Interviewer: The target is a bacterial pyrophosphohydrolase: MRPLPTQAGLAEIQRYVAEMETERGFADSPVLEQCLKLGEEYGELCKAVRKSSGLPIEAGSTTSDVGDELADLLIYLCAVANRLNIDLDHALRTKERVNETRTWSREPEERTELPGGFTPH

The starting binder is: SSSSDDEDRRLLEEALEEMERNRDELIEELEEVEEAADDDGDDADEERRELLELMLDIAEIVIAVYRAVLDKMS

Predicted starting complex, target first:
Amino acid sequence: MRPLPTQAGLAEIQRYVAEMETERGFADSPVLEQCLKLGEEYGELCKAVRKSSGLPIEAGSTTSDVGDELADLLIYLCAVANRLNIDLDHALRTKERVNETRTWSREPEERTELPGGFTPH
Amino acid sequence: SSSSDDEDRRLLEEALEEMERNRDELIEELEEVEEAADDDGDDADEERRELLELMLDIAEIVIAVYRAVLDKMS
Repeated sequence: MRPLPTQAGLAEIQRYVAEMETERGFADSPVLEQCLKLGEEYGELCKAVRKSSGLPIEAGSTTSDVGDELADLLIYLCAVANRLNIDLDHALRTKERVNETRTWSREPEERTELPGGFTPH
Repeated sequence: SSSSDDEDRRLLEEALEEMERNRDELIEELEEVEEAADDDGDDADEERRELLELMLDIAEIVIAVYRAVLDKMS
């Protein structure tokens, strides 16, 4: 497996994940499995963030490094995108043109439903 | 369109419902932080709010991914 370039862009990272899945024999696994893994790693990220920030965590939980959980989340996001034939770099650039004047903080009281930018029309 | 695909859709719908519950819990927790915040502008309270908002934003991304996959399965 080729090493990931030091300053890889999102398209390179997504391609790297596709190569990793093929080399490890997981490229044919269903998108459902990748979605479930994505959700699991989200939960692990939340535990890691809460521990690092002093927010409450469930008793008896094990936690890992936040960076490790972010990397896992990125890998499974790419794995889902690869199965859907979605170019994440293009999707992000399109979304950023829409969001150029927005902040990423919570809107007052009501959080807007996810815009169509994350759900195909 | 096979019975295996119907089971996969059901499992993903269940995962989506669980993620939506997690999102709702984050919203409730964020509301509690905002109601409990004192007026002296504590940086720690602001940092907690921002982390909860980030976790909420990521939860909504996962929800959007699940919905997109479910749409393609139908």

Designer: Every structure and outcome here reflects a computed view of the interface, not a laboratory measurement.

Interviewer: Is a binder with glutamine in place of Glu29 and aspartate in place of Met55 expected to gain affinity?

Designer: No, a large decrease is expected. In the starting binder, our reference, Glu29 on the first helix forms a salt bridge with target Arg50, while Met55 on the second meets target Tyr42, Cys46 and Val49. This candidate has no reliable placement, perhaps because aspartate brings charge into a greasy patch.

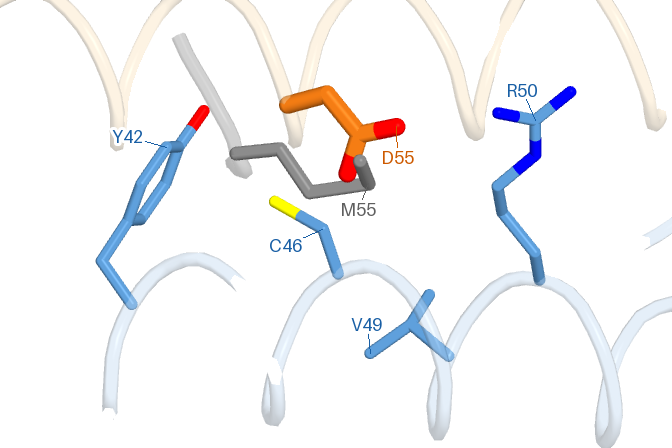
Aspartate in place of Met55 near target Tyr42, Cys46 and Val49, with the old side chain gray, the new orange and the target's residues blue. Dashes in these pictures mark polar contacts in a single prediction; the discussion ignores those that don't recur across predictions.

Interviewer: Would ordering tryptophan in place of Glu29, histidine in place of Leu51 and valine in place of Ala68 give me a better binder?

Designer: No, a worse one is predicted. His51 adds a hydrogen bond to target Ser53 and Val68 reaches target Phe118, but Trp29 rests against target Arg50 without pairing charges. No single swap can be blamed.

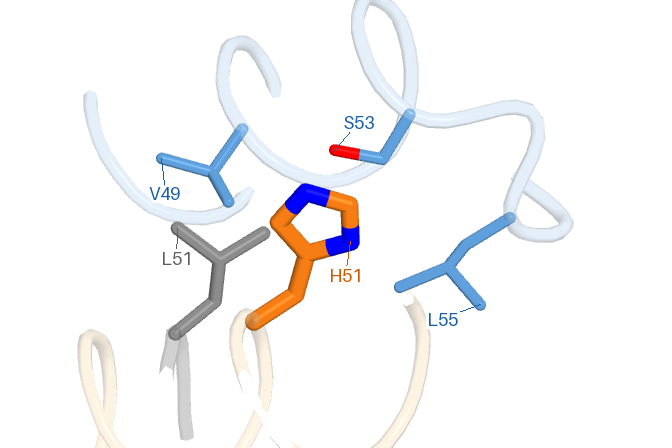
Histidine in place of Leu51, beside target Val49 and Ser53.

Interviewer: Do methionine in place of Arg48, tryptophan in place of Ile58 and phenylalanine in place of Val62 reduce binding?

Designer: Yes, predicted binding falls sharply, with no dependable arrangement. Ile58 and Val62 normally sit against target Tyr42 and Leu38 respectively, where large rings may not fit.

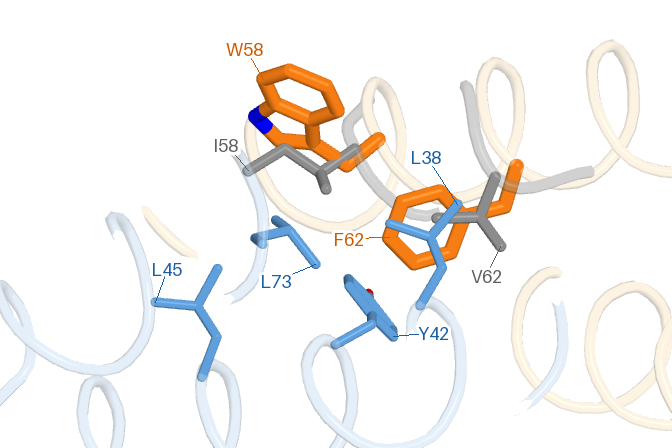
Tryptophan and phenylalanine in place of Ile58 and Val62, overlaid on the reference near target Leu38 and Tyr42.

Interviewer: With valine in place of Asp8, phenylalanine in place of Leu12 and glutamine in place of Glu53, does the binder hold on more tightly?

Designer: Seemingly not; its modelled grip loosens greatly. Positions 8 and 12 keep their contacts around target Leu32, and Phe12 adds target Leu36, so the contacts don't explain the loss.

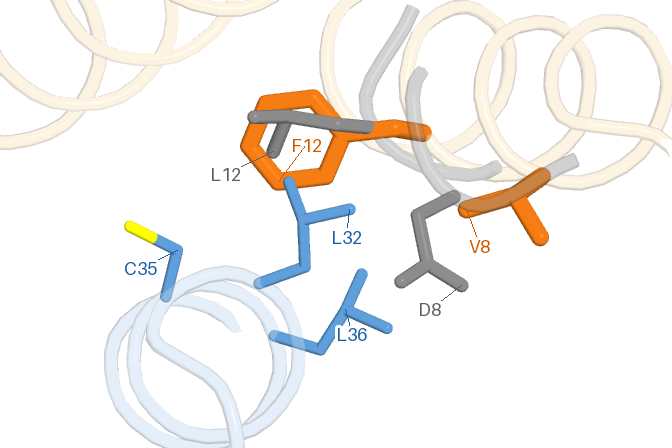
Valine and phenylalanine in place of Asp8 and Leu12, near target Leu32, Cys35 and Leu36.

Interviewer: Should arginine in place of Glu14 and alanine in place of both Leu51 and Ile58 increase affinity?

Designer: Yes, an increase is expected, and this becomes the reference. Arg14 has no lasting contact and Ala51 only grazes the target. Ala58 still meets target Tyr42, now joined by binder Val62, so smaller side chains may let the helix settle closer.

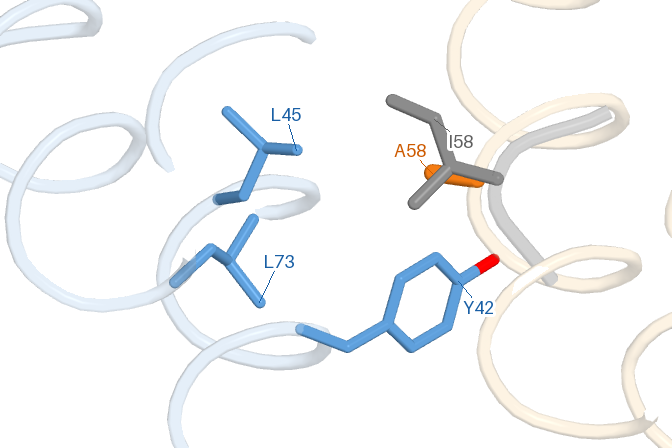
Alanine in place of Ile58, beside target Tyr42, Leu45 and Leu73.

Interviewer: Would tyrosine in place of Leu12, arginine in place of Glu29 and histidine in place of Lys72 make a better binder?

Designer: No, a far worse one is predicted, with no clear docking. Leu12 and Lys72 ordinarily touch target Leu32 and Leu84 respectively. Arg29 could also repel target Arg50, which glutamate attracts.

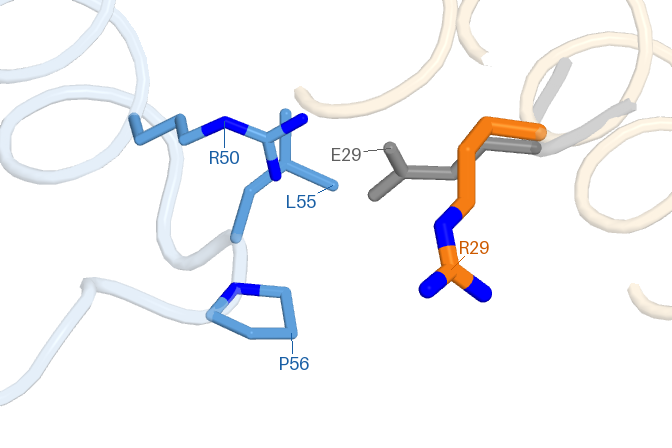
Arginine in place of Glu29, overlaid on the reference near target Arg50.

Interviewer: Do tyrosine in place of Asp8, methionine in place of Asn22 and histidine in place of Arg48 weaken binding?

Designer: Yes, greatly, in the prediction. Tyr8 stays on target Leu32 and Met22 gains target Tyr42, while position 48 loses target Leu55. That loss may contribute, but the cause is unclear.

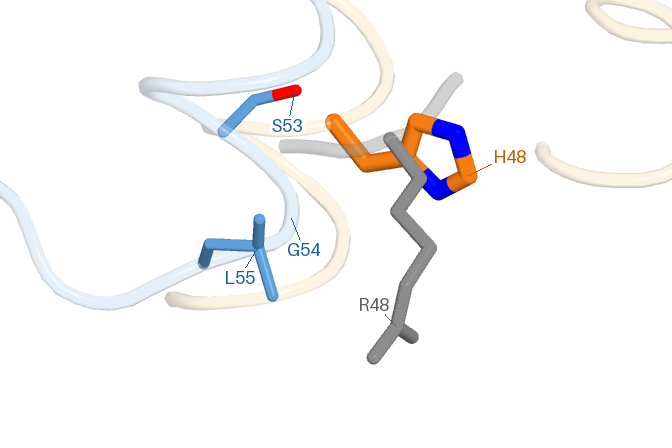
Histidine in place of Arg48, near target Ser53 and Leu55.

Interviewer: Does the candidate with tryptophan in place of Leu26 and methionine in place of Ala58 grip more tightly?

Designer: Seemingly not; its computed grip loosens. Both new side chains press against target Tyr42, but binder Met55 loses target Val49. Crowding around the tyrosine may disturb neighbouring packing.

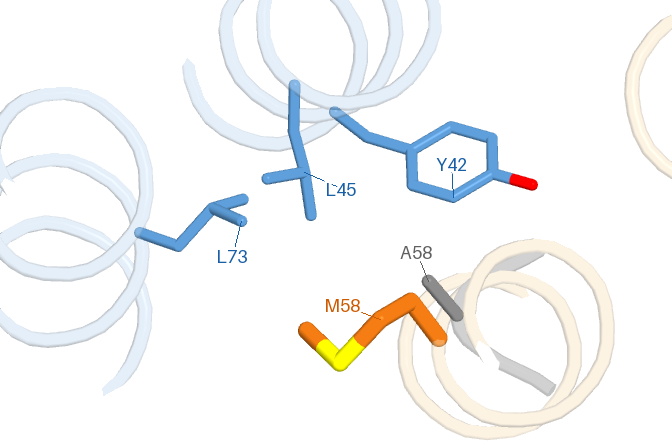
Methionine in place of Ala58, beside target Tyr42 and Leu45.

Interviewer: Is affinity expected to rise with methionine in place of Asp8, valine in place of Ala59 and leucine in place of Val62?

Designer: No, a steep drop is expected, and the binder's position becomes uncertain. Ala59 and Val62 lie against target Tyr42 in the reference, possibly too snugly for extra bulk.

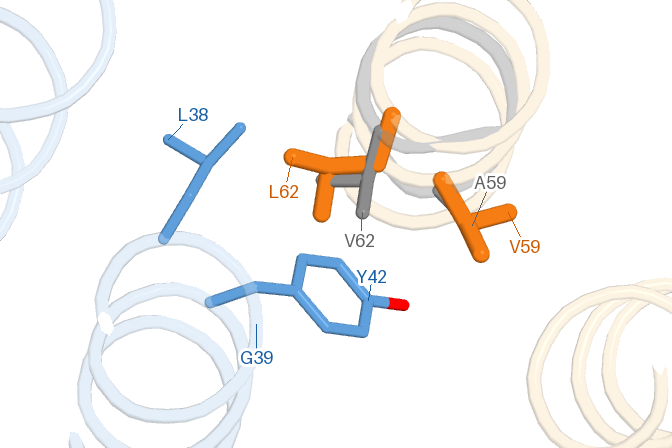
Valine and leucine in place of Ala59 and Val62, overlaid on the reference near target Leu38 and Tyr42.

Interviewer: Would I get a better binder with serine in place of Leu26, valine in place of Ala51 and methionine in place of Tyr66?

Designer: No, a much worse one is predicted. Val51 rests on target Val49, but Ser26 lacks a stable contact and binder Met55 loses target Arg50. Methionine also cannot reproduce Tyr66's hydrogen bonds to the backbone of target Cys35 and Gly39, a plausible anchor.

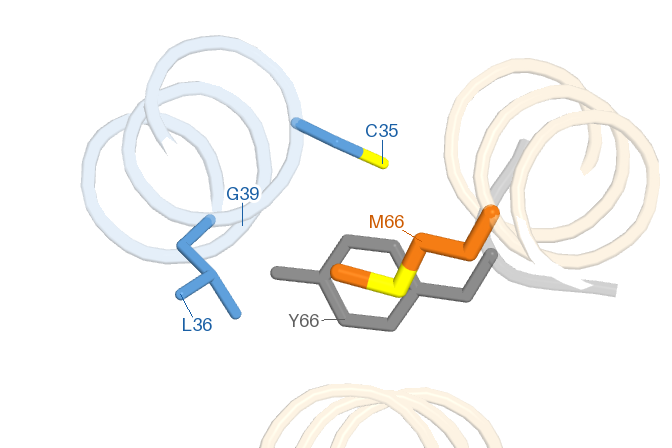
Methionine in place of Tyr66, beside target Cys35 and Gly39.

Interviewer: Do valine in place of Leu11 and glycine in place of Met55 reduce binding?

Designer: Yes, modelled binding drops heavily. Val11 keeps target Leu32, but glycine has no side chain to cover target Cys46, Val49 and Arg50, probably leaving a hollow. Binder Arg48 and Leu52 also lose target Leu55.

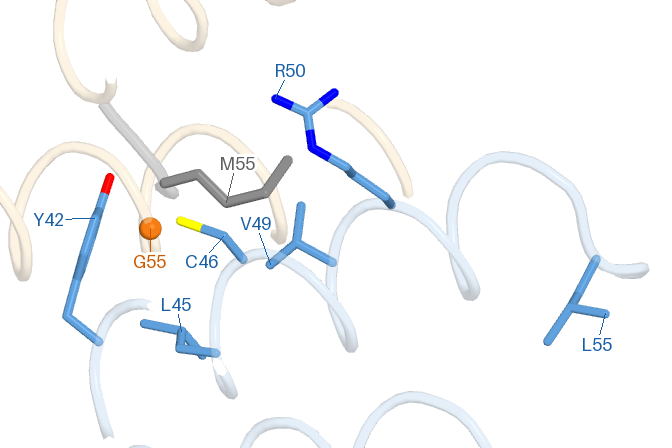
Glycine in place of Met55, near target Tyr42, Cys46, Val49 and Arg50.

Interviewer: Does the hold tighten with isoleucine in place of Ala15, aspartate in place of Glu29 and phenylalanine in place of Leu54?

Designer: Seemingly not; the predicted hold is similar, so the reference stays. Ile15 meets target Leu36 and Phe54 covers target Leu45 and Val49, perhaps offsetting the salt bridge that the shorter aspartate loses.

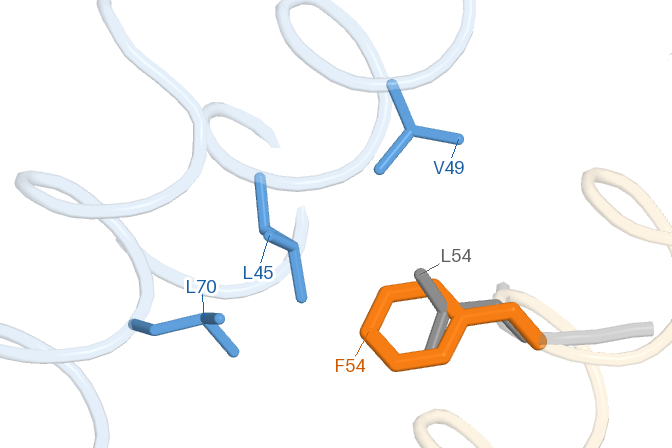
Phenylalanine in place of Leu54, beside target Leu45 and Val49.

Interviewer: Should tyrosine in place of Leu52 and alanine in place of Val65 raise affinity?

Designer: Yes, a rise is expected, making this the new reference. Tyr52 keeps the contact with target Leu55. Ala65 eases off target Leu38 and Val80, while binder Ile61 gains target Leu77. Trimming may again help the helix seat, though either swap could be responsible.

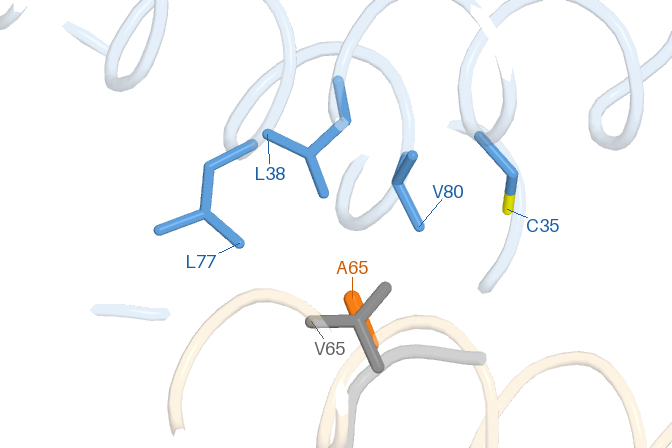
Alanine in place of Val65, near target Leu38, Leu77 and Val80.

Interviewer: Would ordering tyrosine in place of Met19 and alanine in place of Val69 improve my binder?

Designer: No, it is predicted to be far worse, without a credible bound arrangement. Tyrosine may crowd target Tyr42 where Met19 fits, and alanine may underfill Val69's site among target Val31, Cys35 and Leu84.

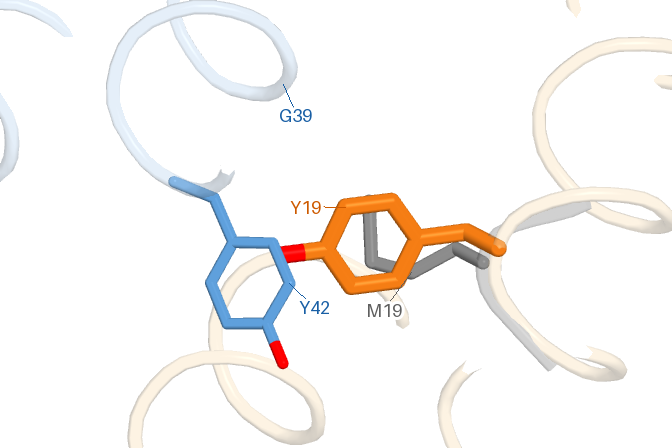
Tyrosine in place of Met19, overlaid on the reference near target Gly39 and Tyr42.

Interviewer: Do alanine in place of Asp38, arginine in place of Glu47 and histidine in place of Arg48 reduce binding?

Designer: No, predicted binding holds, and the reference is unchanged. Ala38 sits in a loop without lasting target contact, and Arg47 only brushes target Ser53. Here His48 keeps target Leu55 and hydrogen-bonds to the target's Ser53 backbone, so histidine can be tolerated.

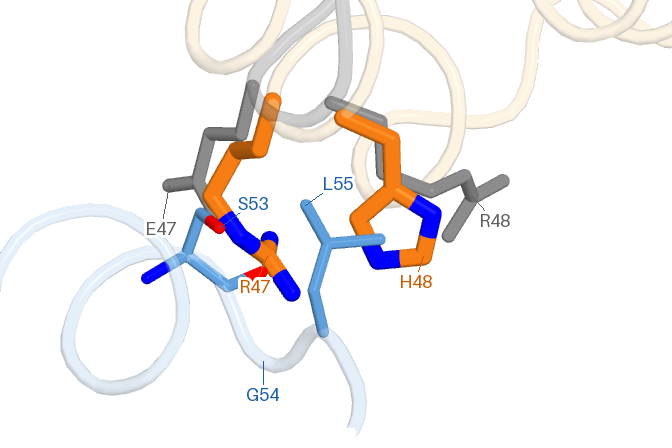
Arginine and histidine in place of Glu47 and Arg48, near target Ser53 and Leu55.

Interviewer: With aspartate in place of Ser2, tyrosine in place of Met19 and asparagine in place of Leu26, is the grip tighter?

Designer: Seemingly not; the computed grip is far looser. Tyr19 hydrogen-bonds to the target's Gly39 backbone and Asn26 to target Arg50, but binder Tyr66 loses its bond to that glycine and binder Val69 leaves target Leu84. The new tyrosine may displace the existing one.

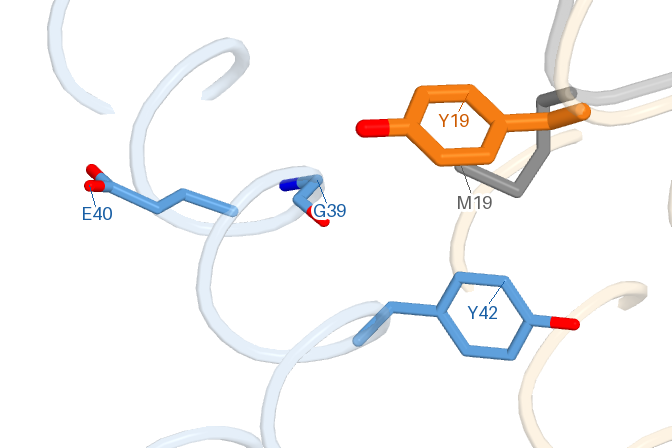
Tyrosine in place of Met19, beside target Gly39, Glu40 and Tyr42.

Interviewer: Are tryptophan in place of Leu26, methionine in place of Tyr66 and serine in place of Val69 expected to increase affinity?

Designer: No, a large decrease is expected, and no trustworthy placement emerges. Removing both Tyr66's hydroxyl and Val69's nonpolar surface probably undermines the hold around target Cys35, though tryptophan may contribute.

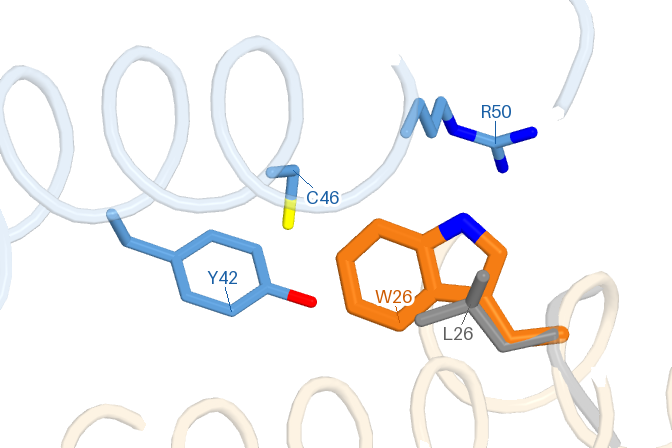
Tryptophan in place of Leu26, overlaid on the reference near target Tyr42, Cys46 and Arg50.

Interviewer: Would histidine in place of Leu12, tyrosine in place of Arg48 and arginine in place of Val69 give a better binder?

Designer: No, the prediction is much worse, with the docking unresolved. Leu12 and Val69 normally cover the hydrophobic patch around target Cys35, which likely suits polar or charged replacements poorly.

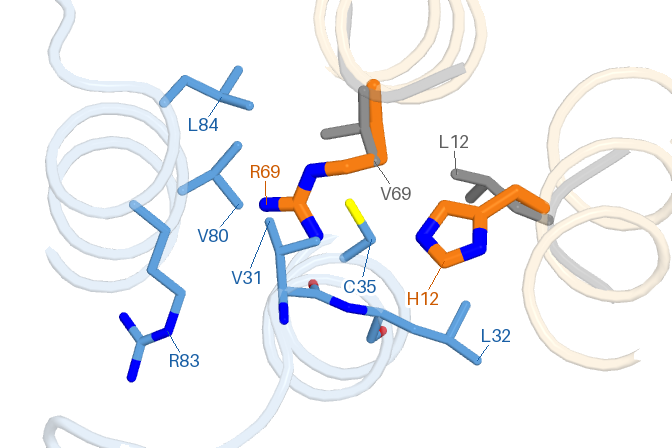
Histidine and arginine in place of Leu12 and Val69, overlaid on the reference near target Leu32, Cys35 and Leu84.

Interviewer: Which candidate is best overall?

Designer: The one carrying Arg14, Ala51, Tyr52, Ala58 and Ala65. Its interface is confidently modelled, and it is predicted to bind far better than the start: SSSSDDEDRRLLERALEEMERNRDELIEELEEVEEAADDDGDDADEERREAYELMLDAAEIVIAAYRAVLDKMS

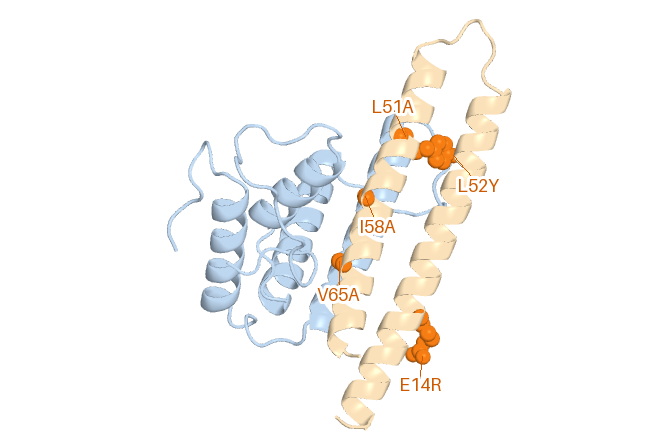
The final complex, with the target pale blue, the binder pale orange and side chains that differ from the start as orange spheres.

Interviewer: What does this target want from a binder?

Designer: The swaps come in groups, so individual roles are inferences. The predictions favor a largely nonpolar face: Leu12 on target Leu32 and Cys35, Met19 on target Tyr42, Met55 across target Cys46 and Val49, and Val69 among target Val31, Cys35 and Leu84. Binder Tyr66 supplies hydrogen bonds to the target backbone, and Glu29 pairs with target Arg50, though that bridge may be dispensable given packing elsewhere.

They also favor compact side chains along the binder's second helix, with alanine at 51, 58, 59 and 65 and valine at 62. They disfavor extra bulk around target Tyr42, charge in the hydrophobic patches, and shrinking binder Met55 or Val69. An added contact seems to help little if it disturbs these anchors.